# Side-chain choices in a minibinder against an oyster protein tyrosine phosphatase

The surface covered by this binder, on a protein-tyrosine-phosphatase from oysters (Ostreidae), consisted mostly of loops, with a few helical residues alongside. It included an acidic stretch near the N-terminus, several aromatic rings, and a mix of polar and charged side chains.

Target sequence: MYYDGYDEEALDEILPNLYMSGFVPAKDLDRLESLGITHIVNLSSYENNFHGRFQYLRIPVEDIPTEDLSPYFDKSLKFLEEALEGNGRVLVNCNAGQSRAGTIIILYIMSKKKMTFEEAKKFAQSKRASNEVCPNSGFQKQLIEYFNSKRDI

The binder was a 70-residue miniprotein that met this surface with two helices.

Starting binder: SKEAKRLIKKIKKYRKEIFALAKLADIFVRMVNRGSPFAPIAAILEKKTMKIIEKLREKVKKAKAELAAL

Each variant was made from the incumbent, meaning the best design so far, and compared with it. All structures and binding effects were computed, and none was tested experimentally.

## 1. Asp26His

Histidine at binder position 26 was predicted to bind worse. The original aspartate, on helix 1, hydrogen-bonded to target Ser45 and Asn95 and formed a salt bridge with Arg100. The variant could not be placed reliably on the target, so its contacts were unknown, but losing the negative charge beside Arg100 was a plausible cause.

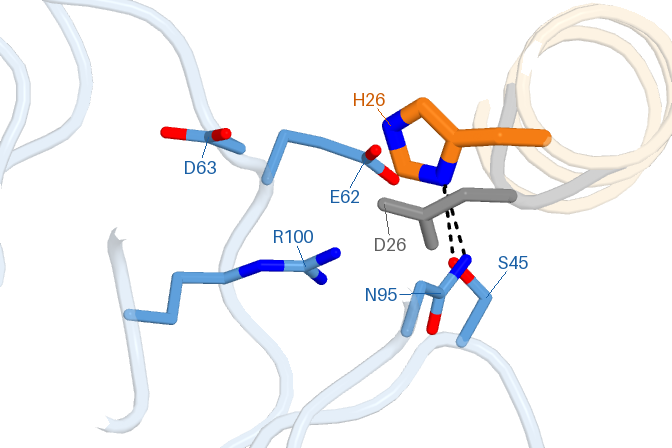
Asp26His beside target Ser45, Asn95 and Arg100, with the old side chain in gray, the new one in orange and target residues in blue. Dashes in these pictures mark polar contacts in a single prediction; the text goes by what most predictions agree on, which may be fewer bonds.

## 2. Arg15Met

Arg15Met ranked lower than the incumbent. The arginine had rested against target Asp7 and paired its charge with Asp7 and Glu8. No dependable binding mode emerged for methionine, which is similarly long but neutral, suggesting that this acidic loop favored a positive partner.

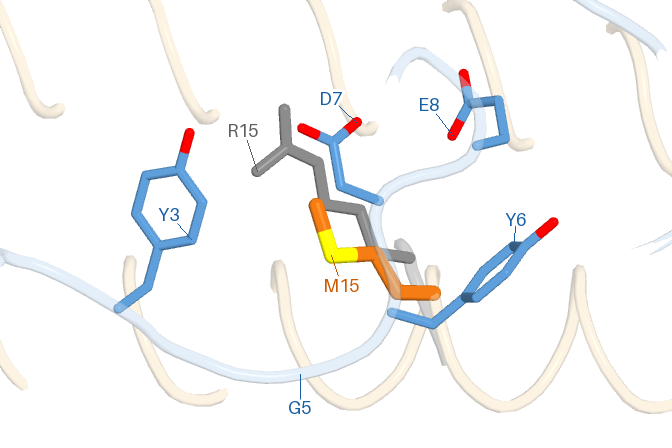
Arg15Met with target Tyr6, Asp7 and Glu8.

## 3. Glu46Arg

Reversing a charge on helix 2 with Glu46Arg was predicted to be damaging. Binder Glu46 had formed a hydrogen bond with target Tyr46, whereas the variant's placement was uncertain. Arginine is longer and donates hydrogen bonds where glutamate accepts them, so it probably could not fill the same role.

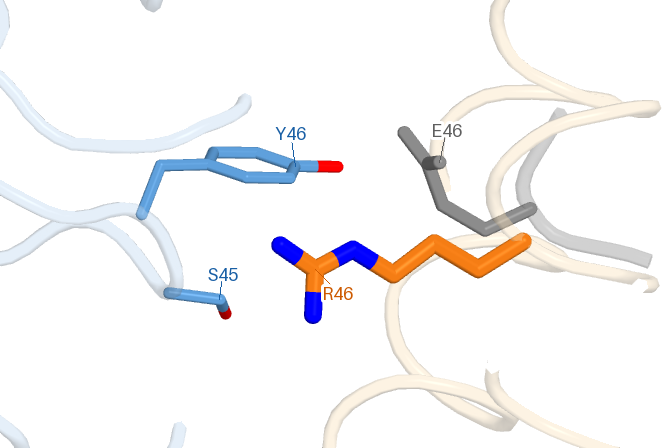
Binder mutation Glu46Arg with target Ser45 and Tyr46.

## 4. Val29Gly

The Val29Gly variant was predicted to bind worse. Valine had lain against target Ser45 and Tyr46, and no trustworthy complex was obtained without it. Glycine offers no side chain to cover that loop and also tends to loosen helices, and either effect could have contributed.

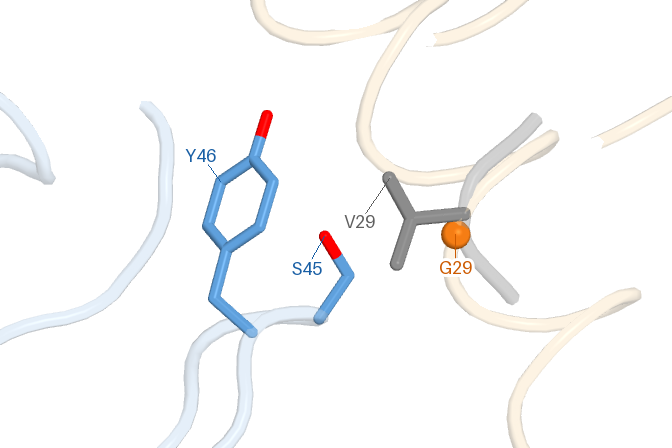
Val29Gly next to target Ser45 and Tyr46.

## 5. Asp26Tyr

Tyrosine at binder position 26 also ranked lower. As with histidine, the bound arrangement was too uncertain to interpret. A bulky neutral ring seemed a poor substitute for a small carboxylate among target Ser45, Asn95 and Arg100.

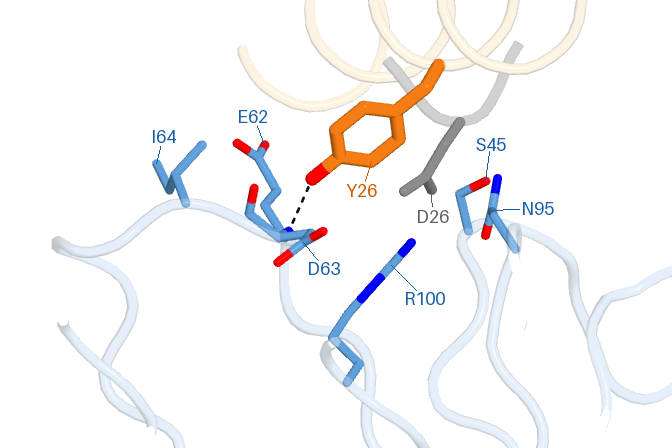
Asp26Tyr among target Ser45, Glu62, Asp63, Asn95 and Arg100.

## 6. Met50Ser

Met50Ser was predicted to be tolerated, with no clear gain, so methionine stayed. It had leaned on target Phe23 from helix 2, while serine only grazed target Tyr46. The methionine's contact apparently contributed little in this background.

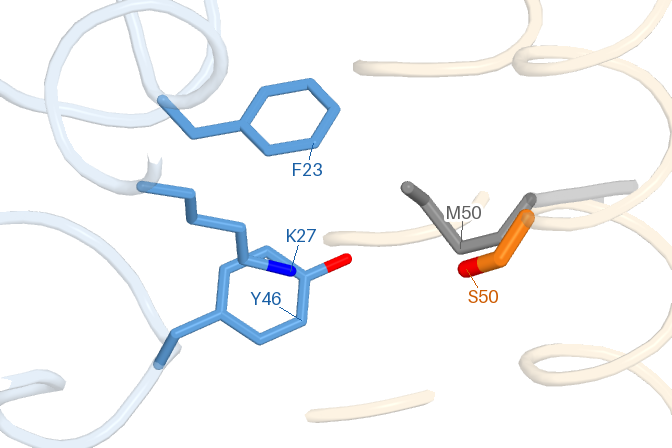
Met50Ser with target Phe23, Lys27 and Tyr46.

## 7. Ile18Tyr

Predicted binding worsened with Ile18Tyr. Isoleucine had sat against target Glu8, and the tyrosine variant had no reliable docked position. The larger ring may have been hard to accommodate, though no new contacts were available to confirm that.

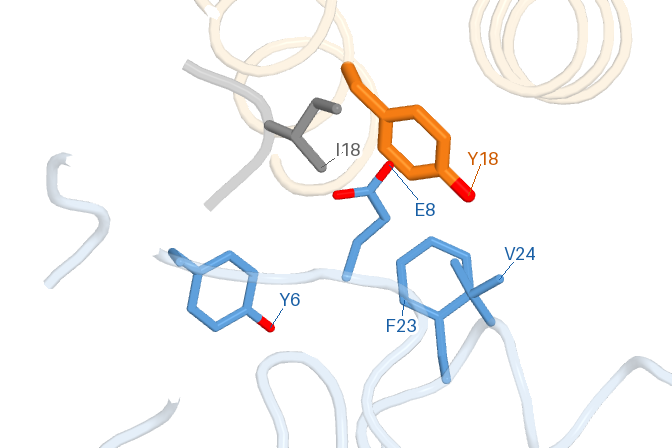
Ile18Tyr near target Tyr6, Glu8, Phe23 and Val24.

## 8. Ala22Ile

Ala22Ile was predicted to bind far better, and this variant became the incumbent. Alanine, on helix 1, had reached only target Phe23. Isoleucine kept that contact and extended to Tyr6, Asn95 and Ala96, probably filling space that a methyl group had left empty. Its branched hydrocarbon was a natural match for the aromatic rings there.

Elsewhere, binder Arg57 gained a salt bridge with target Glu8, while binder Lys16 lost contact with target Tyr2.

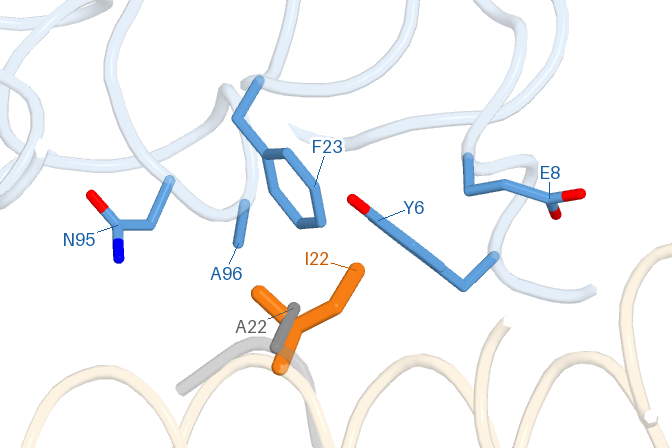
Ala22Ile among target Tyr6, Phe23, Asn95 and Ala96.

## 9. Val29Gln

Added to the Ile22 design, Val29Gln ranked higher and was carried forward. Glutamine lay against target Ser45 and Tyr46, just as valine had, and binder Glu46 now also packed against that tyrosine. A longer side chain with a polar tip may have suited this hydroxyl-bearing loop, although the contacts explained the gain only in part.

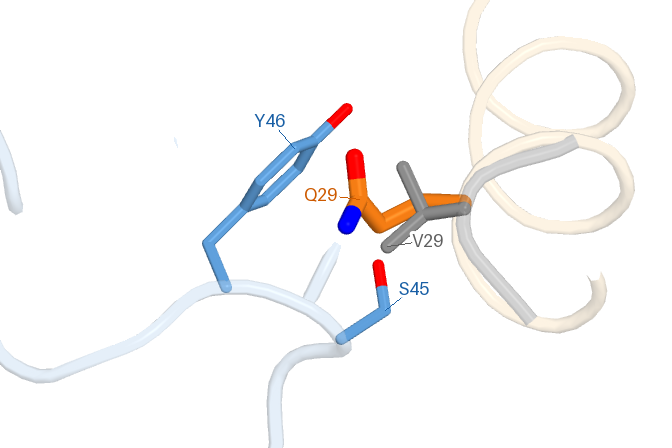
Val29Gln beside target Ser45 and Tyr46.

## 10. Lys12Ala

The ranking was essentially unchanged by Lys12Ala, which was not kept. Lys12 had formed a salt bridge with target Asp4 in the starting design, but in the incumbent it merely brushed Tyr3 and Asp4. Alanine still skimmed Asp4, so there was apparently little to lose.

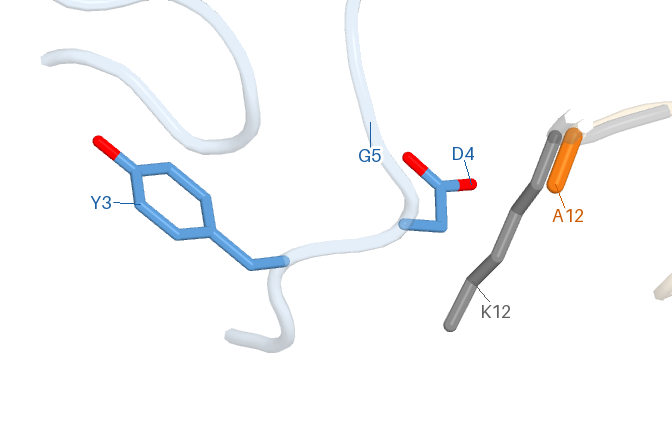
Lys12Ala near target Tyr3, Asp4 and Gly5.

## 11. Phe28Tyr

Phe28Tyr ranked about level with the incumbent, and phenylalanine remained. Neither ring made a persistent contact with the target from this helix 1 position, which likely left the added hydroxyl with nothing to contribute.

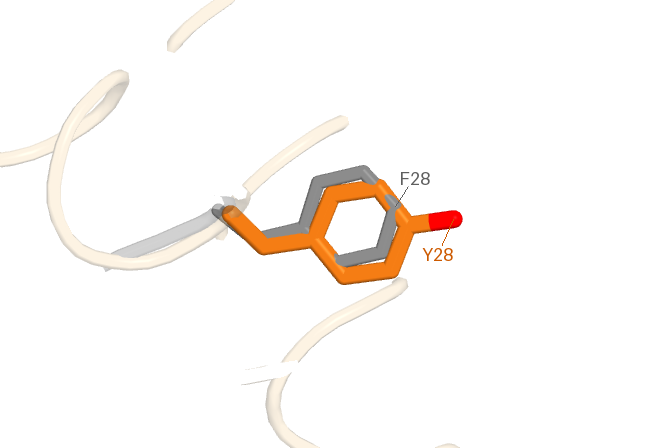
Phe28Tyr on the binder, with no target residue close enough to be drawn.

## 12. Arg34Pro

Proline in place of binder Arg34 was predicted to be damaging. The salt bridge to target Glu62 disappeared, and proline made no lasting contact of its own. Binder Asn33 also lost its hydrogen bond to the backbone of target Ser45, and binder Glu46 stopped packing against target Tyr46. These wider losses suggested that proline, which lacks a backbone NH, disturbed helix 1 as well as removing a charge.

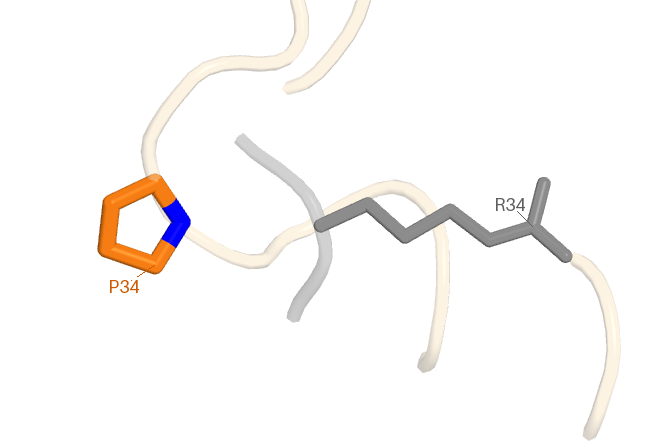
Arg34Pro with the old binder laid onto the new pose and no target residue near enough to be drawn.

## 13. Arg34Lys

Lysine at the same position was predicted to be tolerated, though it did not displace arginine. It preserved the salt bridge with target Glu62. Together with the proline result, this implied that either positive, helix-compatible residue could serve.

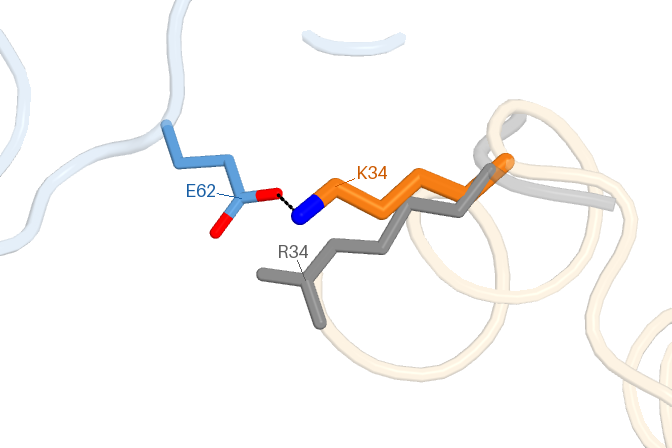
Arg34Lys with target Glu62.

## 14. Asp26Asn

The Asp26Asn variant was predicted to bind far worse. Asparagine still touched and hydrogen-bonded to target Asn95, but lost the Ser45 hydrogen bond and the Arg100 salt bridge. The bond from binder Asn33 to the target Ser45 backbone went too, as did the packing of binder Glu46 against target Tyr46.

Because asparagine is nearly the same size as aspartate, bulk was an unlikely explanation. The carboxylate, absent from histidine and tyrosine as well, appeared to anchor this part of the interface.

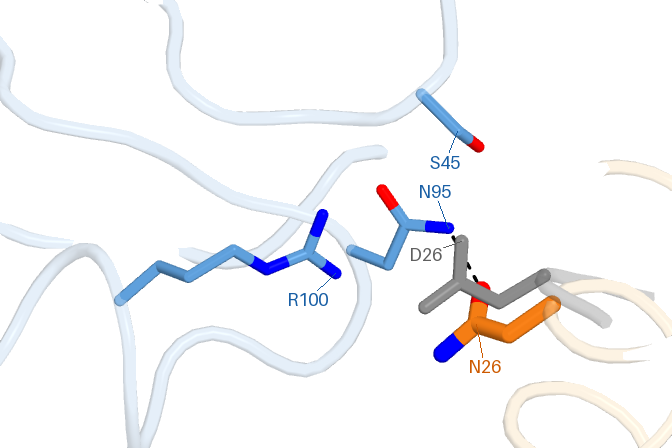
Asp26Asn beside target Ser45, Asn95 and Arg100.

## 15. Phe19Tyr

Phe19Tyr made little difference to predicted binding and was not adopted. Both rings rested on target Tyr6, Ala96 and Gln98, and tyrosine added a hydrogen bond to Gln98. That bond may only have repaid the cost of taking the hydroxyl away from water.

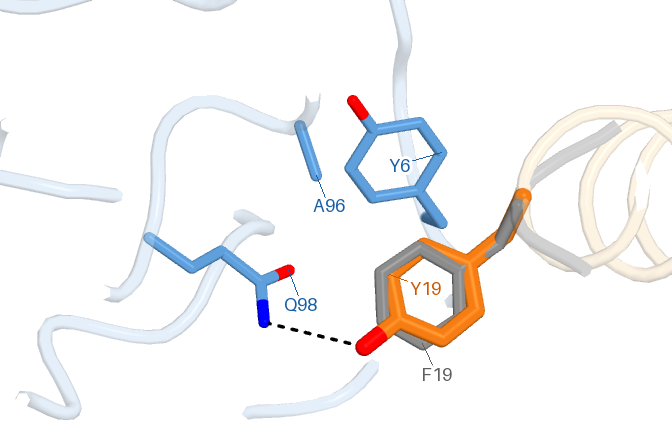
Phe19Tyr with target Tyr6, Ala96 and Gln98.

## 16. Arg30Asn

Arg30Asn was predicted to be advantageous and gave a new incumbent. Arginine had both packed against target Glu62 and formed a salt bridge with it, whereas asparagine kept only the packing. The contacts therefore did not explain the gain. One possibility was that binder Arg34 already satisfied Glu62, making another long, flexible cation nearby more costly than useful.

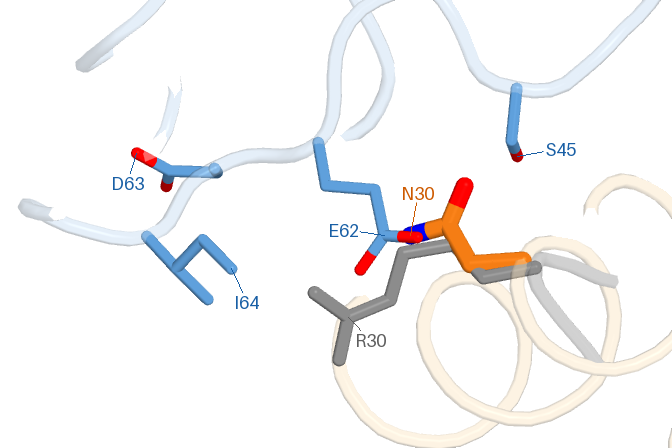
Arg30Asn near target Ser45, Glu62, Asp63 and Ile64.

## 17. Phe19Tyr

With Asn30 in place, Phe19Tyr again ranked about the same as the incumbent, and phenylalanine stayed. Tyrosine retained the packing against target Tyr6, Ala96 and Gln98 and hydrogen-bonded to Gln98, while binder Arg15 gained a salt bridge with target Glu8. The extra polar contacts brought no clear predicted benefit, suggesting that the ring mattered most.

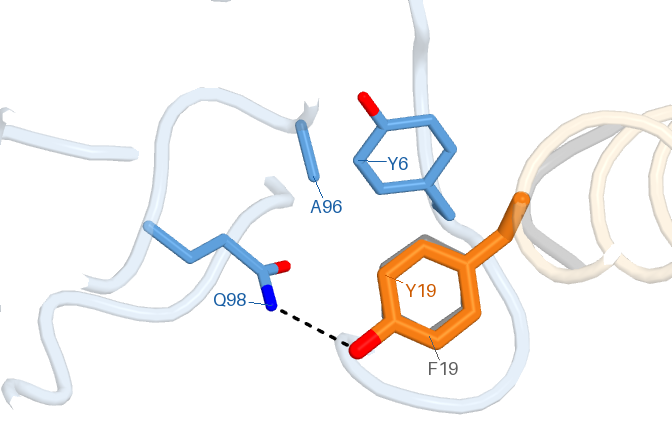
Phe19Tyr beside target Tyr6, Ala96 and Gln98.

## The best design and what this target favored

The best design was Ala22Ile+Val29Gln+Arg30Asn. It ranked far higher than the start, and its interface was modeled with confidence.

Final binder: SKEAKRLIKKIKKYRKEIFALIKLADIFQNMVNRGSPFAPIAAILEKKTMKIIEKLREKVKKAKAELAAL

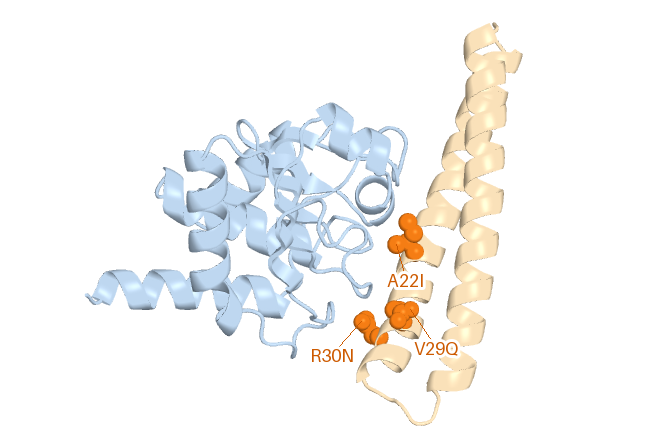
The whole final complex, with the target in pale blue, the binder in pale orange and the side chains that differ from the start as orange spheres.

The predictions favored an interface centered on binder helix 1, with Asp26 facing target Ser45, Asn95 and Arg100, and the hydrophobic Ile22 set among target Tyr6, Phe23, Asn95 and Ala96. Around these, they preferred glutamine at binder position 29 and asparagine at 30, and accepted phenylalanine or tyrosine at 19. Binder Arg15 suited the target's acidic N-terminal loop, arginine or lysine at 34 suited target Glu62, and Glu46 on helix 2 suited target Tyr46. The mutations tried at binder positions 12, 28 and 50 mattered little.

The predictions disfavored replacing the carboxylate at 26, even with a similarly shaped amide. They also weighed against methionine at 15, a bulky tyrosine at 18, a reversed charge at 46, and the helix-weakening residues glycine at 29 and proline at 34.